The target was a Myb-like domain-containing protein from Trichoderma, possibly a single domain of it.

Target sequence: MGGKTWSRQEERFFWRTIVPQSPKAVKPSDRVHDWKVCAEIMQQEMGVNARRKYSKLMLFEHYFQNVQTGHKSPCAREFVVEHKRALGEFRKRTSGGL

Starting binder: MKTRKEKRKEFKAVLKEEVKKIEKELGVTISDKIVAFLLRIAMSNPNPSPEDAREVADDYKEYLDLKLDELEEEENQ

Modelled complex:
Amino acid sequence: MGGKTWSRQEERFFWRTIVPQSPKAVKPSDRVHDWKVCAEIMQQEMGVNARRKYSKLMLFEHYFQNVQTGHKSPCAREFVVEHKRALGEFRKRTSGGL
Amino acid sequence: MKTRKEKRKEFKAVLKEEVKKIEKELGVTISDKIVAFLLRIAMSNPNPSPEDAREVADDYKEYLDLKLDELEEEENQ
Repeated sequence: MGGKTWSRQEERFFWRTIVPQSPKAVKPSDRVHDWKVCAEIMQQEMGVNARRKYSKLMLFEHYFQNVQTGHKSPCAREFVVEHKRALGEFRKRTSGGL
Repeated sequence: MKTRKEKRKEFKAVLKEEVKKIEKELGVTISDKIVAFLLRIAMSNPNPSPEDAREVADDYKEYLDLKLDELEEEENQ
């Protein structure tokens, strides 16, 4: 379904390619793109078959809702878990657990 | 040793202070309902820390920045 929900293809690209280069990348040194550039890359990847116009606000909201609020998009679950695990591992390694 | 209720009070104070900074910087008013929502998110970690409250406030500020940018672009078309 196109409308309000994101497809599995969109979620895979967002969580595995966009987020790791975004302001929310696990490693700060990997945060090479702002959300505007992320939206442009997302739009280009989906191509002529894109069912929505990706904007910096839309991408940020999608990340925030799935990670911070506990609301999980139907196709995002495994990718969000993967991201949160990586984030948790990084924080343990760098914070000393305090 | 702090109880969960005492931690919630402390985090609410931290969050309210951060929200006031956002209100001043962006010239907006943030309702008590939004503060309560942000506090619930910050306390969702089994071992919450003051950094969680700041992180949630920073995310909300980023949301507002992006929203305000969107509104300004609409006015300037």

All structures and effects described here were predicted by computation and judged at the binding interface, rather than measured.

## Y63L

The first change replaced Y63, in the binder's third helix, with leucine. The tyrosine had rested against target L57, F60 and E61. Predicted affinity rose sharply, and this variant became the template, the design on which further changes were made.

Leucine kept F60 and E61 and traded L57 for F64. Binder K67 picked up L57 and D59 packed against target Q68, although E62 lost its hydrogen bond to target W35. The smaller side chain probably let the helix settle better against the two phenylalanines.

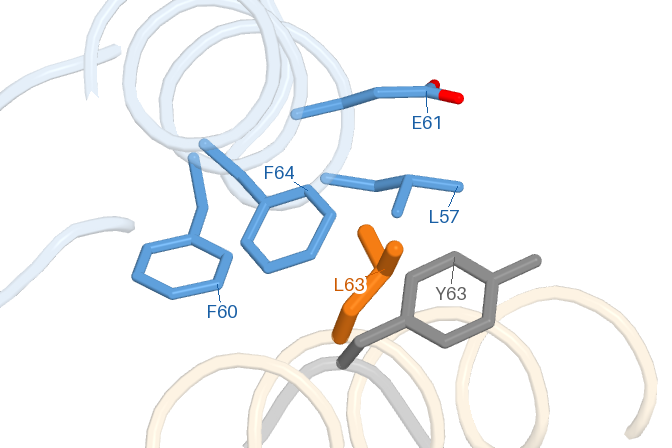
Y63L beside target L57, F60, E61 and F64, with the old side chain in gray, the new one in orange and target residues in blue. Only one of the repeated predictions is pictured each time, with dashes for its possible hydrogen bonds; some don't hold up in repeat predictions, and the text doesn't count them.

## K67I

Binder K67, one turn along the helix, lay against target L57 and was changed to isoleucine. The modelled interaction got weaker, and lysine stayed.

Isoleucine also touched L57, so the contacts did not explain the loss. A flexible, positive side chain may be better suited to a spot near target E61.

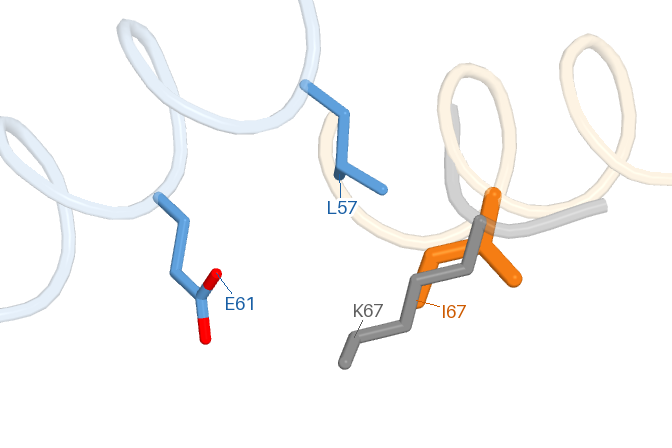
K67I with target L57 and E61.

## N45K

N45, in a binder loop, had no consistent contact with the target. With lysine in its place, the variant scored above the template in the predictions and replaced it.

K45 formed hydrogen bonds to both the backbone and the side chain of target Q68. Its extra length apparently brought a donor within reach of groups that asparagine had left unused.

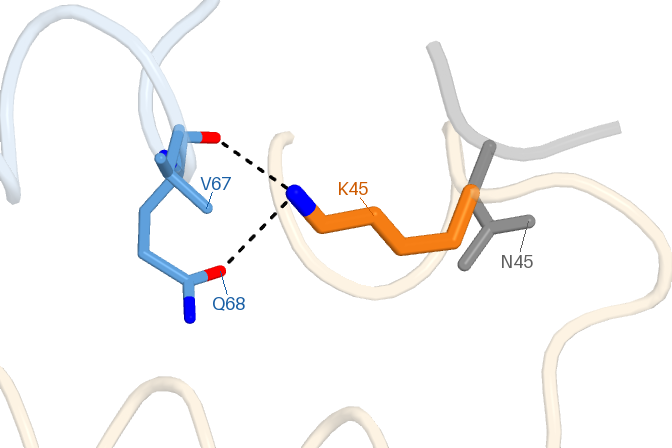
N45K with target V67 and Q68.

## D59Q

This variant put glutamine at binder D59, in the third helix. The aspartate formed a salt bridge with target K24, hydrogen-bonded to Q68 and packed against F60, F64 and Q68. Predicted affinity fell steeply, and the change was dropped.

The complex could not be modelled with confidence, so no new contacts could be assigned. Losing the charge that paired with K24 was a plausible cause.

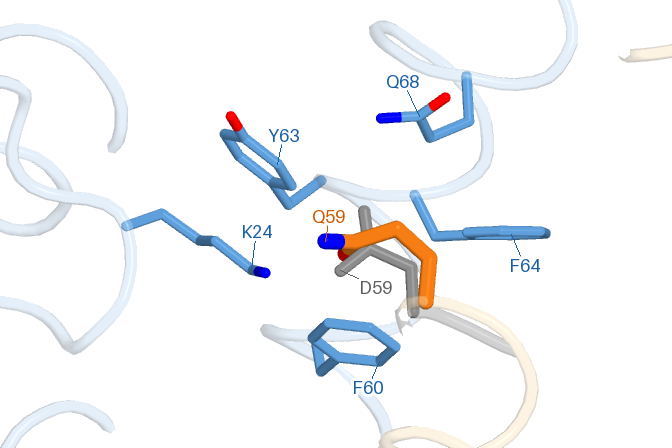
D59Q with target K24, F60, Y63, F64 and Q68.

## L63Y

Binder L63, in contact with target F60, E61 and F64, was changed back to tyrosine, now with K45 present. The predicted effect was strongly negative, so leucine remained.

Tyrosine again touched L57 in place of F64. Binder E62 regained its hydrogen bond to target W35, and I41 shifted from target T69 to F64 and Q68, but D59 stopped packing against Q68. The reversal supported the idea that leucine fitted this patch better than the bulky ring.

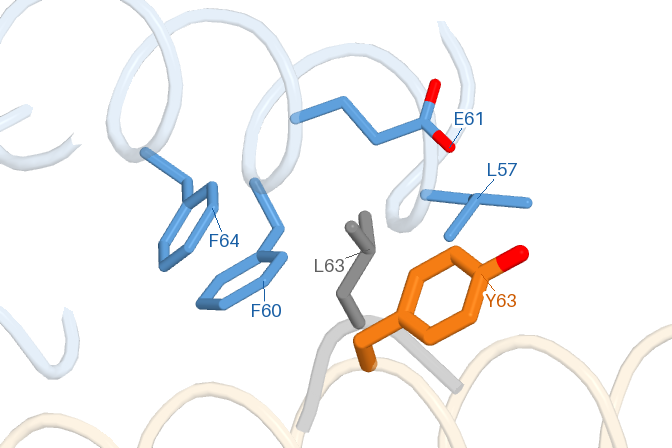
L63Y with target L57, F60, E61 and F64.

## D59M

Methionine was tried at binder D59, the residue that paired with target K24 and hydrogen-bonded to Q68. The change was predicted to be very harmful and was not kept.

Methionine packed broadly against target K24, F60, Y63, F64 and Q68, but made neither polar interaction. Binder E62 reached target K24 and W35, while K45 lost its bond to the Q68 backbone. Wider nonpolar contact seemed a poor substitute for the aspartate's charge.

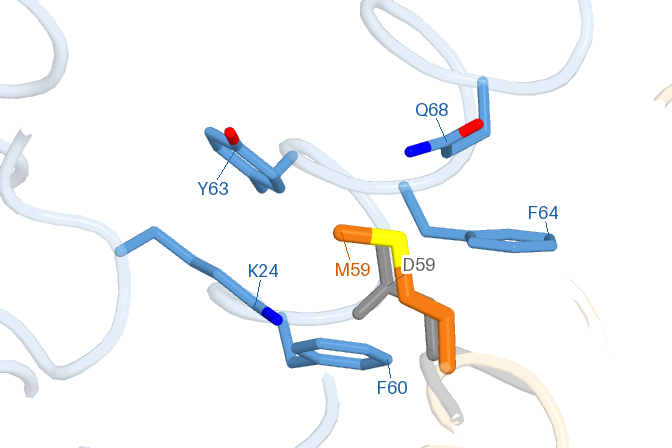
D59M with target K24, F60, Y63, F64 and Q68.

## D59Q and L63W

Two binder changes came together: glutamine for D59, the partner of target K24 and Q68, and tryptophan for L63, which lay on target F60, E61 and F64. The modelled interaction got much weaker, and neither was carried forward.

Q59 hydrogen-bonded to K24, but the salt bridge and the hydrogen bond to Q68 were gone. W63 hydrogen-bonded to E61 and touched L57 instead of F64, while binder L66, K67 and E70 all lost L57. Binder E62 again reached target K24 and W35. Tryptophan may have crowded its neighbors, but D59Q had been very damaging alone, so the ring's share was unclear.

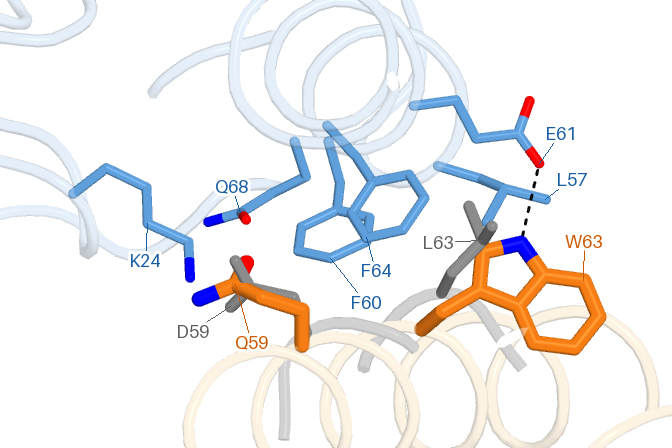
D59Q and L63W with target K24, L57, F60, E61, F64 and Q68.

## E62T

Binder E62, in the third helix, leaned on target F60 and was changed to threonine. Predicted affinity rose, making this the new template.

Threonine kept the F60 contact, and binder I41 gained one with target Q68. A small, neutral side chain may have suited the edge of the aromatic ring better than a carboxylate, though the contacts changed too little to be sure.

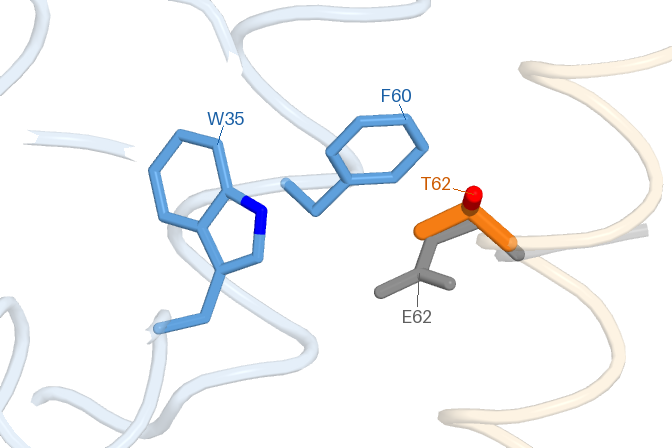
E62T with target W35 and F60.

## D59T

Threonine next replaced binder D59, which sat against target F60 and F64 while bonding to K24 and Q68. In the predictions this variant scored far below the template, which kept its aspartate.

No reliable binding arrangement emerged. Threonine is short and polar but cannot form a salt bridge, which again pointed to the missing charge.

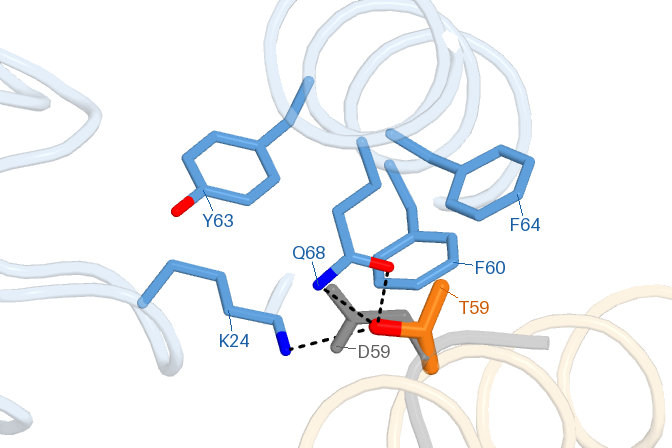
D59T with target K24, F60, Y63, F64 and Q68.

## K67R

Arginine took the place of binder K67, which touched target L57. The change was predicted to be harmless but no help, and lysine was retained.

Arginine held on to L57 and added a salt bridge with target E61. Such a bridge may gain little when it must compete with water. Together with K67I, this suggested that either long, positive side chain would serve here.

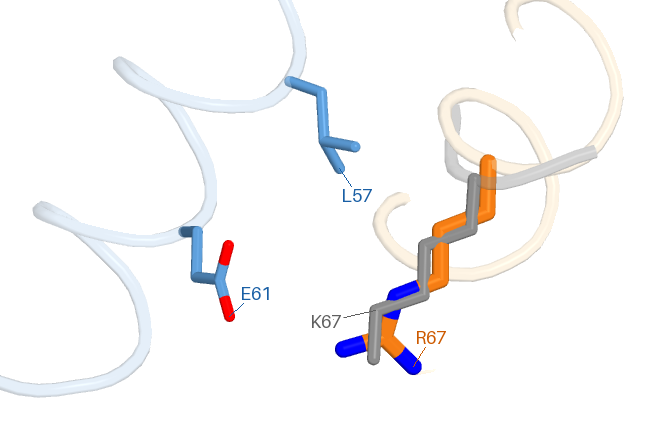
K67R with target L57 and E61.

## D65R and D69E

Both changes lay in the binder's third helix. D65, with no lasting target contact, became arginine, and D69, salt-bridged to target K56, became glutamate. The modelled interaction got stronger, and both entered the template.

E69 kept the bridge and also packed against K56, and binder E73 formed its own bridge to that lysine. R65 stayed clear of the target. Glutamate's longer reach may have helped, as may the changed charge at 65, but neither was tested alone.

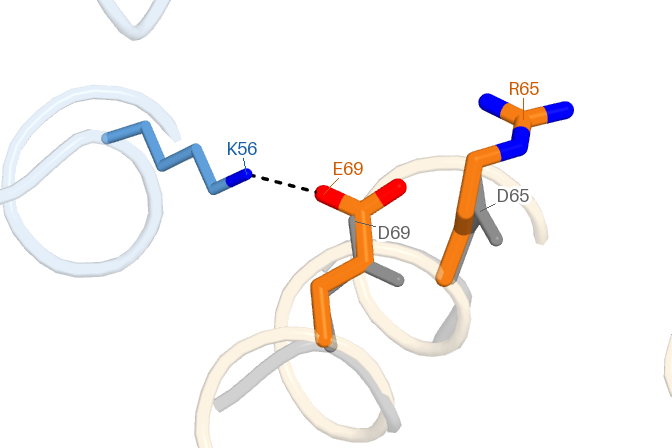
D69E and D65R with target K56.

## D59N and L63M

This variant combined asparagine at binder D59, the counter-charge to target K24, with methionine at L63, which touched target F60, E61 and F64. The predicted effect was large and negative, leaving the template as it was.

N59 hydrogen-bonded to K24 and Q68 but made no salt bridge, and M63 lacked the F64 contact. Binder K45 also lost its hydrogen bonds to target V67 and Q68. Asparagine closely matches aspartate in shape, so charge was again a suspect, although methionine could have contributed.

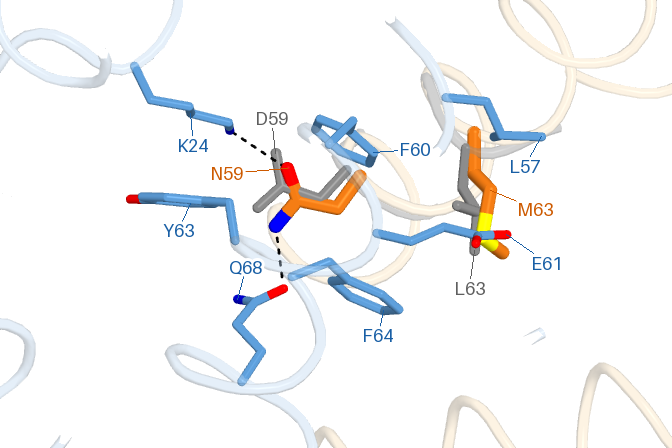
D59N and L63M with target K24, L57, F60, E61, Y63, F64 and Q68.

## S31T

S31, a binder loop residue without a stable target contact, was changed to threonine. Predicted affinity held about level, and serine stayed.

Threonine did not engage the target either, so its added methyl group presumably had nothing to act on.

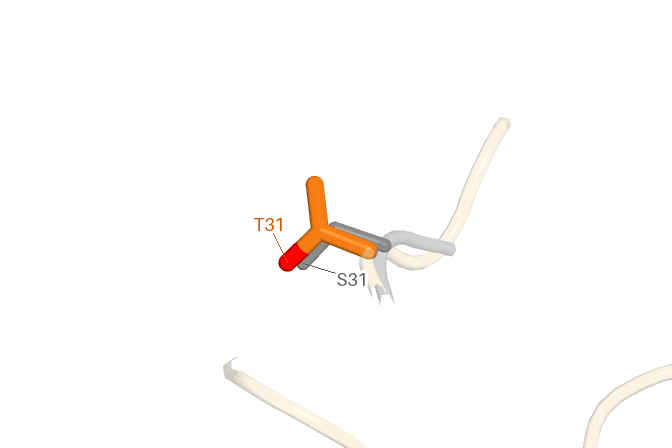
S31T, with no target residue close enough to be drawn.

## F37W

F37, in the binder's second helix, only grazed target T69 and was enlarged to tryptophan. The variant's predicted score was close to the template's, and it was not adopted.

Tryptophan reached target F64, but this contact was perhaps too peripheral to matter.

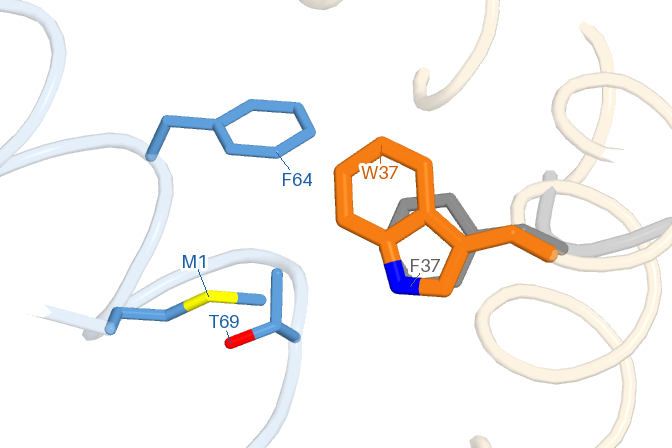
F37W with target M1, F64 and T69.

## D59I

Isoleucine was substituted for binder D59, which linked target K24 and Q68 beside F60 and F64. Predicted affinity fell a long way, and the template was unchanged.

The model gave no dependable placement of the binder. Like the earlier replacements here, isoleucine lacked a negative charge, and being nonpolar its side chain could not hydrogen-bond to Q68 either.

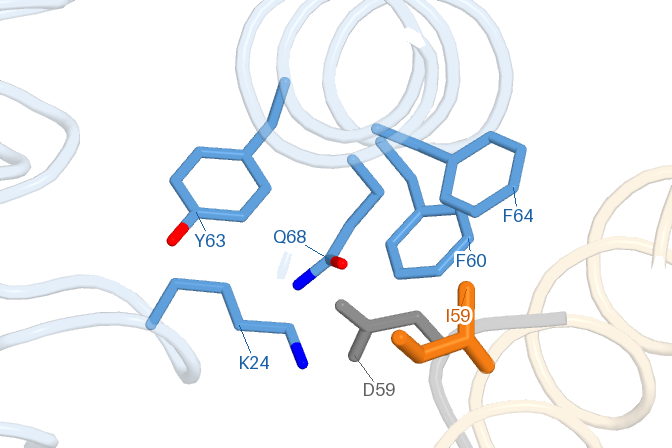
D59I with target K24, F60, Y63, F64 and Q68.

## F37W and L71R

Tryptophan at binder F37, which lightly brushed target T69, was paired with arginine at L71, a third-helix residue with no regular target contact. The predicted effect was about neutral, and neither change was kept.

W37 packed against F64 and T69, R71 did not engage the target, and binder E70 lost touch with target L57. As with F37W alone, the added packing brought no evident benefit.

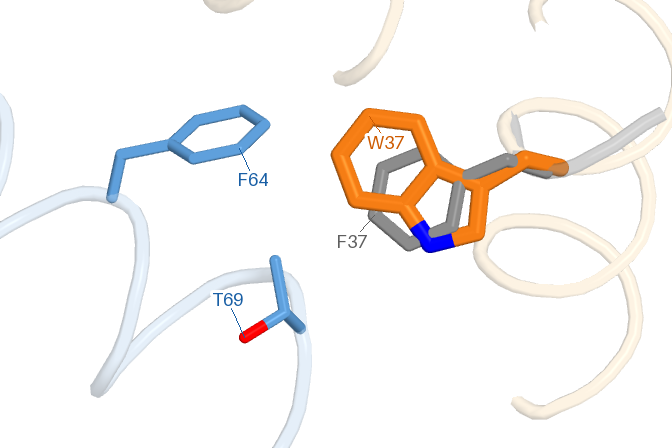
F37W with target F64 and T69.

## Final design

The best design carried N45K, E62T, Y63L, D65R and D69E. Its predicted affinity was far above that of the starting binder, and its interface was modelled with confidence.

Final binder: MKTRKEKRKEFKAVLKEEVKKIEKELGVTISDKIVAFLLRIAMSKPNPSPEDAREVADDYKTLLRLKLEELEEEENQ

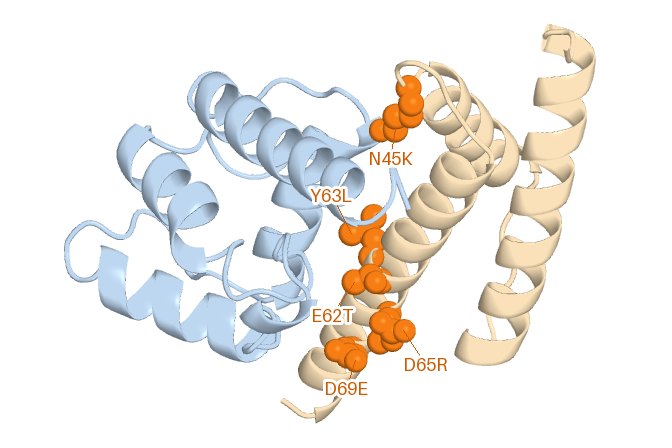
The final complex, with the target in pale blue, the binder in pale orange and the side chains that differ from the start as orange spheres.

## What the target wants

The predictions favored a binder helix laid across target L57, F60 and F64, with charged partners for the surrounding residues. Aspartate at binder 59 mattered greatly, pairing with target K24 and hydrogen-bonding to Q68. Every variant that removed it fared far worse, whether the replacement was polar or nonpolar. Leucine at 63 was strongly preferred to tyrosine, while tryptophan and methionine appeared only alongside changes at 59 and could not be judged separately. Threonine at 62 was preferred to glutamate, and binder L66, never varied, covered target K56, L57 and F60.

Around this core, the models favored binder K45 for hydrogen bonds to target V67 and Q68, and lysine or arginine at 67. Binder E69, introduced together with R65, joined E73 in pairing with target K56. The unchanged binder E55 bridged to target R91, and I41 packed against Q68 and T69.

The predictions argued against a neutral residue at 59, tyrosine at 63 and isoleucine at 67. Extra contacts, such as those from W37 or R67, did not by themselves raise predicted affinity.